The target is a family 1 glycosyltransferase from Microbacteriaceae, possibly just one domain of it. The binding site spans several helices, a short strand and nearby loops, where small hydrophobic side chains lie among charged ones.

Target sequence: MIRLLWRLYHLTPWRQRRLLQRADAVVTVSETTREILRRYKSTTRPIVVVPNAAGEPDEASAALAASLPDRSAARSLVYMGSFMPHKNVESLARAMRLLPDYELHFMSRASDETVEMLRSLAPTAKLVFHQGASDEECRATFARATAVVGTSRDEGFGIPLVEAMSLGTPIVVSDIPIFREVGGDAAVYVDPLSAKGIADGVRVLEDSAVWRKLSARARERAATYSWRTSARALFTLLSEVGRR

The starting binder was a 126-residue nanobody: QVQLVESGGGLVQAGGSLRLSCAVSGRTFGIYAMGWFRQAPGKEREFVAGISRSGGRTYVADSAKGRFTISRDNAKNSVYLQMDSLKPEDTALYYCAANLLFGPRDAGNIEDYFYWGQGTQVTVSS

Residues are numbered sequentially along each chain, without an antibody numbering scheme. All structures and binding outcomes here came from computation, not from experiment.

The first mutant combined Gly103Asp and Glu111Asp in the binder's CDR3. Gly103 had no stable contact, while the backbone of Glu111 hydrogen-bonded to target Lys213 and Arg217. The pair was predicted to bind more strongly and became the working design. Asp103 made no lasting contact either, Asp111 kept only the Lys213 bond, and binder Thr28 settled against target Val204. Extra negative charge may suit this basic stretch of the target, but neither mutation can be credited alone.

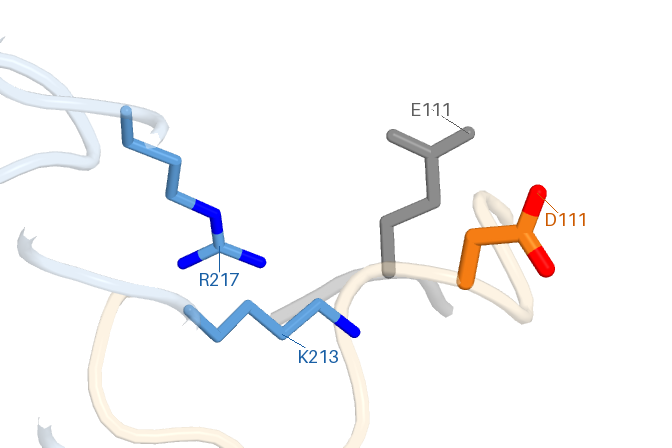
Glu111Asp beside target Lys213 and Arg217, with the old side chain in gray, the new one in orange and target residues in blue. These views use one predicted model apiece and draw its polar contacts as dashes; the description keeps to bonds found in a majority of the models.

Leu101Phe enlarged a CDR3 residue that rested on target Tyr189. The modelled interaction stayed about as strong, and leucine was kept. The ring leaned on target Asp185 instead, apparently trading one contact for another.

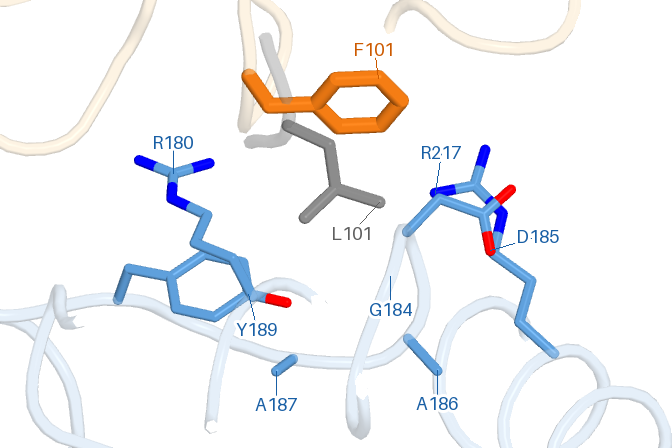
Leu101Phe near target Asp185 and Tyr189.

Arg27Ile replaced a CDR1 arginine that only grazed target Lys196 and Asp200. The variant looked like a far worse predicted binder and was dropped. It could not be placed reliably on the target, a loss that such faint contacts do not explain.

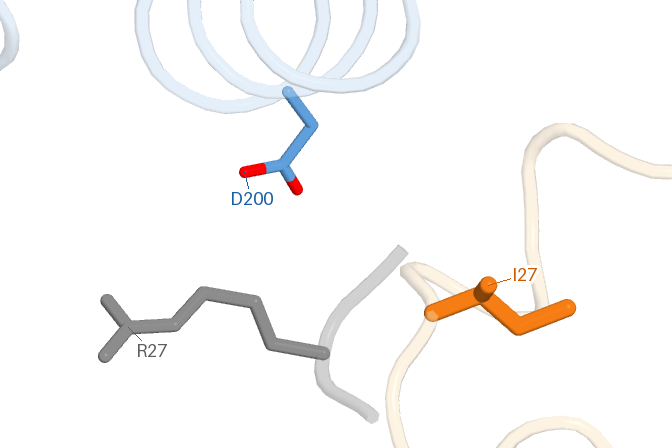
Arg27Ile overlaid on the earlier design's pose, near target Asp200.

Leu100Ile and Phe114Tyr came together in CDR3, where Leu100 lay against target Val204 and Phe114 against Val210 and Lys213. The predicted result was a large loss of binding, and both were discarded. No dependable pose emerged. Either the shifted branch point or the added hydroxyl could have disturbed the packing.

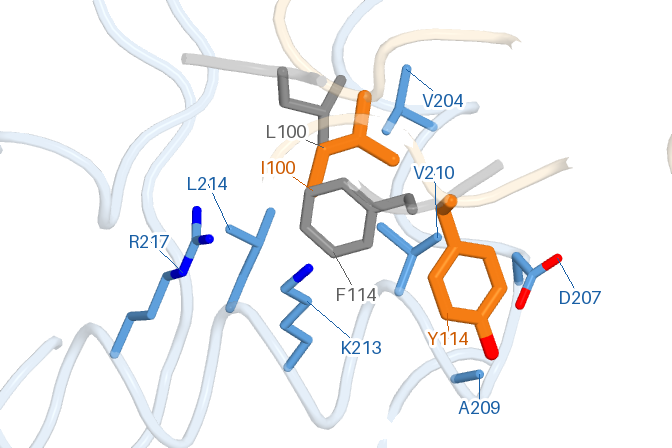
Leu100Ile and Phe114Tyr with target Val204, Val210, Lys213 and Leu214.

Phe114Ile on its own removed the ring from target Val210 and Lys213. Computed affinity sank far below that of the working design, so phenylalanine stayed. The complex was again uncertain. A flat ring probably covers the valine and the lysine's hydrocarbon stem better than a short, branched side chain.

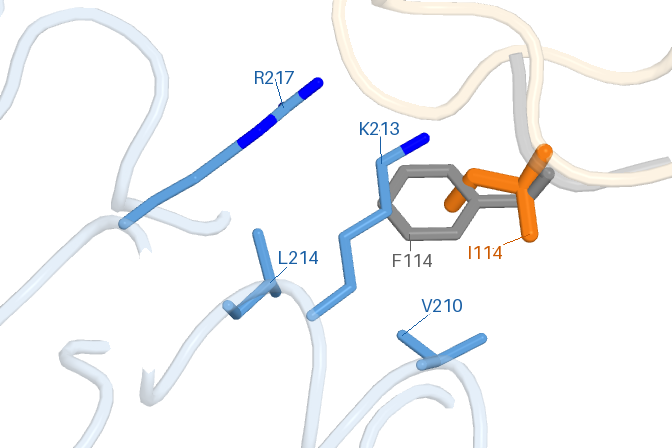
Phe114Ile facing target Val210, Lys213, Leu214 and Arg217.

The next mutant paired Leu101Tyr, at the contact with target Tyr189, with Phe114Ile, at Val210 and Lys213. It was probably a much weaker binder than the working design and was set aside. It had no convincing pose, but Phe114Ile alone had done the same, so this said little about the tyrosine.

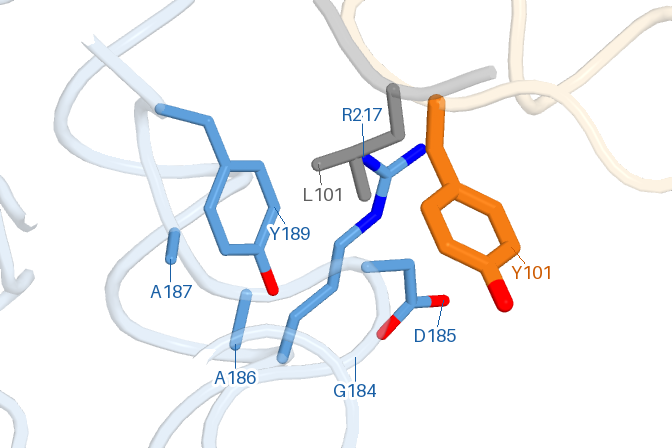
Leu101Tyr near target Gly184, Asp185 and Tyr189.

Arg53Leu in CDR2 was combined with Phe102Tyr in CDR3. Arg53 formed a salt bridge with target Asp175 and a hydrogen bond to the backbone of Tyr189, whereas Phe102 had no persistent contact. The predicted interaction weakened sharply, and neither mutation was kept. The binder's position became unclear. Leucine may suit this polar patch poorly, or the tyrosine may have unsettled CDR3.

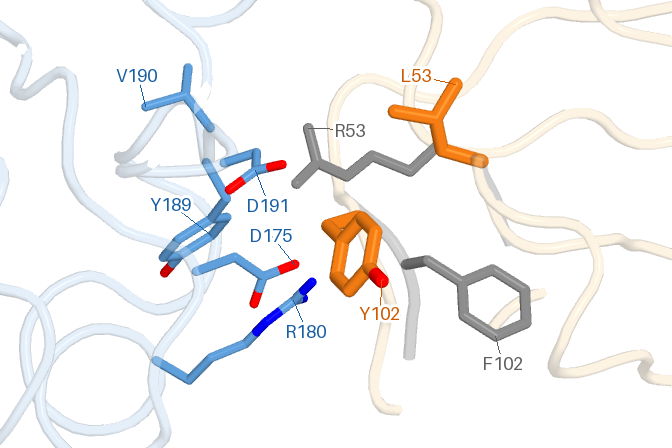
Arg53Leu and Phe102Tyr overlaid on the earlier design's pose, with target Asp175, Arg180 and Tyr189.

Leu101Tyr was then tried alone, replacing the leucine on target Tyr189. It looked like a better predicted binder and joined the working design. The tyrosine lay against target Gly184 and Asp185, and binder Arg27 gained a backbone hydrogen bond to target Lys196. Since phenylalanine had made little difference, the hydroxyl probably helped the ring suit this polar loop, although it showed no hydrogen bond of its own.

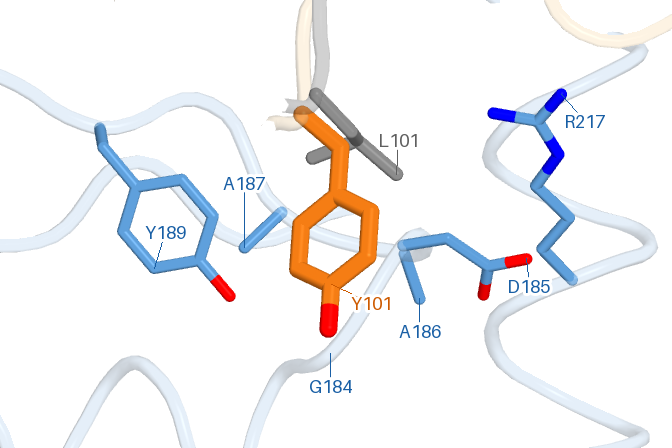
Leu101Tyr with target Gly184, Asp185 and Tyr189.

Tyr32Leu changed a CDR1 ring that sat against target Val204. The computed result was a large loss of binding, so tyrosine remained. Leu32 held no stable contact, binder Ile31 lost touch with target Gly201, and the bond from Arg27 to Lys196 disappeared. In this setting, the smaller residue seems to have loosened CDR1.

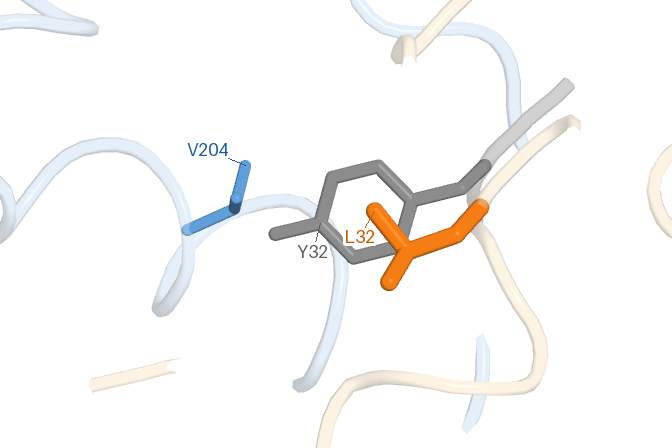
Tyr32Leu beside target Val204.

Arg53Ser shortened the arginine that touched target Asp175, Tyr189 and Val190. Predicted affinity stayed about level, and the working design was unchanged. Serine lost all of those contacts, including the salt bridge, while binder Tyr115 gained packing against target Asp207. A salt bridge can be worth less than it appears, perhaps because water competes for both charges. The earlier loss with Arg53Leu and Phe102Tyr was therefore unlikely to reflect the missing charge alone.

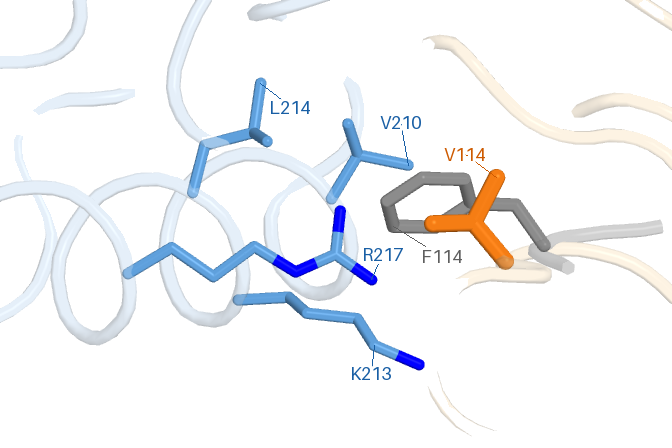
Phe114Val, the mutation taken up next, with target Val210, Lys213, Leu214 and Arg217.

Phe114Val, tested just before that serine mutant on the same working design, replaced the ring on target Val210 and Lys213. It was predicted to bind far more weakly and was not kept. No trustworthy pose was found, which fits the idea that a small branched residue covers too little of this patch.

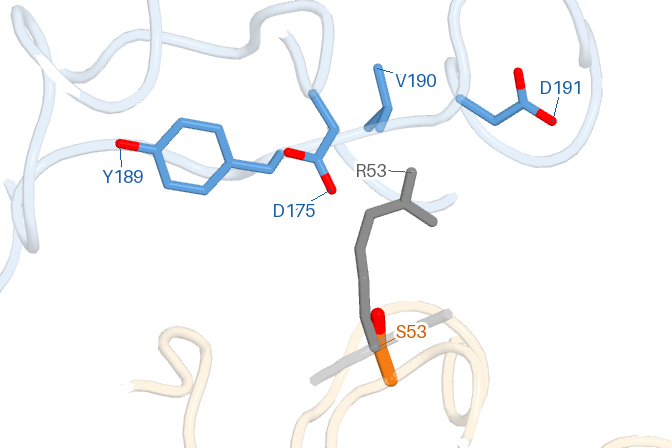
For comparison, Arg53Ser near target Asp175, Tyr189, Val190 and Asp191.

Ile31Val and Leu100Thr trimmed two binder side chains at once. Ile31 rested on target Asp200, Gly201 and Val204, while Leu100 by now only brushed its surroundings, including Ala187, Val188 and Leu214. The modelled interaction strengthened, and both mutations were carried forward. Val31 kept the same partners, Thr100 nestled against Val188, and binder Asp112 gained a backbone hydrogen bond to target Arg217. Smaller residues may have let the loops seat better, though their separate contributions are unknown.

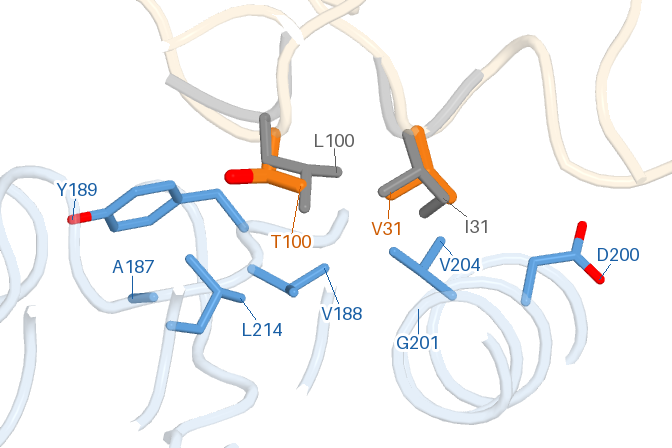
Ile31Val and Leu100Thr with target Val188, Asp200, Gly201 and Val204.

Tyr32Leu was tried on this new background, where the tyrosine still lay against target Val204. The variant looked like a better predicted binder and became the working design. Leu32 scarcely reached Val204, but CDR1 shifted its contacts: Thr28 left target Asp200 and picked up Arg203, and Val31 left Val204 and picked up Gly197. The same mutation had been very costly before Ile31Val and Leu100Thr, so its effect probably depended on how its neighbors fitted.

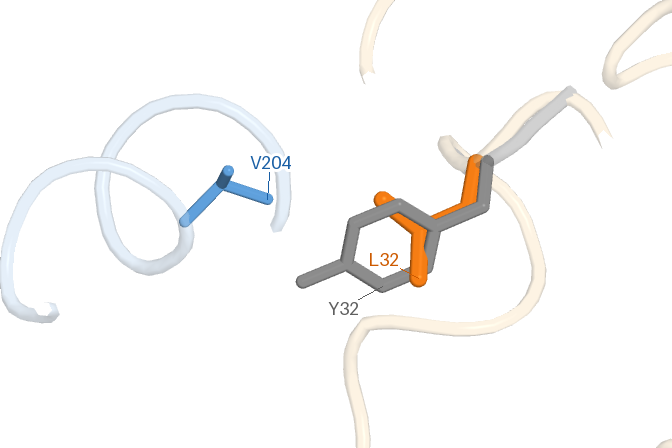
Tyr32Leu on the updated background, beside target Val204.

Phe114Ile was also revisited, with the ring now covering target Val210, Lys213 and Leu214. The predicted result was a loss of binding, and phenylalanine was retained. This time there was a pose to inspect, and isoleucine held on to Val210 alone, supporting the view that the ring's breadth mattered.

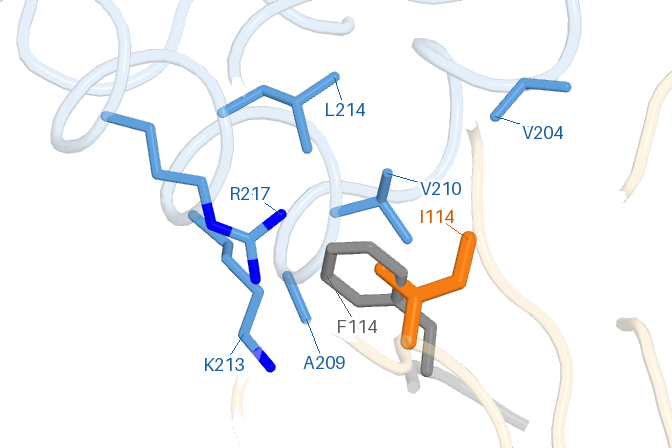
Phe114Ile with target Val210, Lys213 and Leu214.

The best design carried Ile31Val, Tyr32Leu, Leu100Thr, Leu101Tyr, Gly103Asp and Glu111Asp. It was predicted to bind far better than the starting nanobody, with a confidently modelled interface.

Its sequence: QVQLVESGGGLVQAGGSLRLSCAVSGRTFGVLAMGWFRQAPGKEREFVAGISRSGGRTYVADSAKGRFTISRDNAKNSVYLQMDSLKPEDTALYYCAANTYFDPRDAGNIDDYFYWGQGTQVTVSS

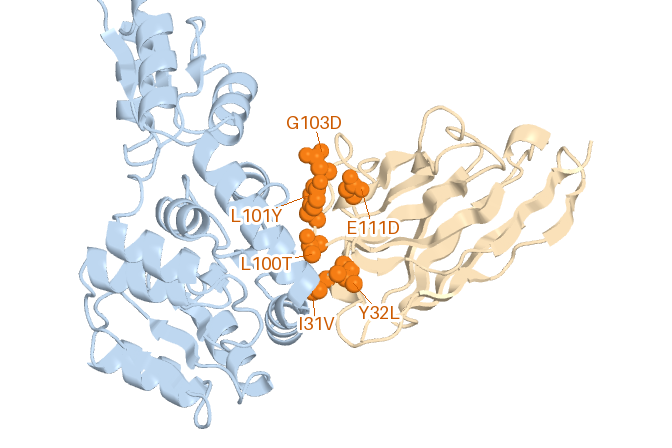
The final complex, with the target in pale blue, the binder in pale orange and the side chains that differ from the start as orange spheres.

For this target, the predictions favor phenylalanine at binder position 114, spread across target Val210, Lys213 and Leu214, and tyrosine at 101, against Asp185 and Tyr189. They favor compact residues as a pair: valine at 31, on the helix at Gly197, Asp200 and Gly201, and threonine at 100, which in the best design touched Val188 and Leu214 and hydrogen-bonded to the backbone of Ala187. Leucine at 32 was favored only once that pair was present.

Polar contacts completed the modelled interface. The backbone of binder Asp111 bonded to target Lys213, Asp112 paired with Arg217, and Tyr115 bonded to Asp207. Binder Arg53 and Arg57 both reached target Asp175, though serine served about as well at 53 when tried. The predictions argue against isoleucine or valine at 114, against isoleucine in place of Arg27, and against the combinations Leu100Ile with Phe114Tyr and Arg53Leu with Phe102Tyr.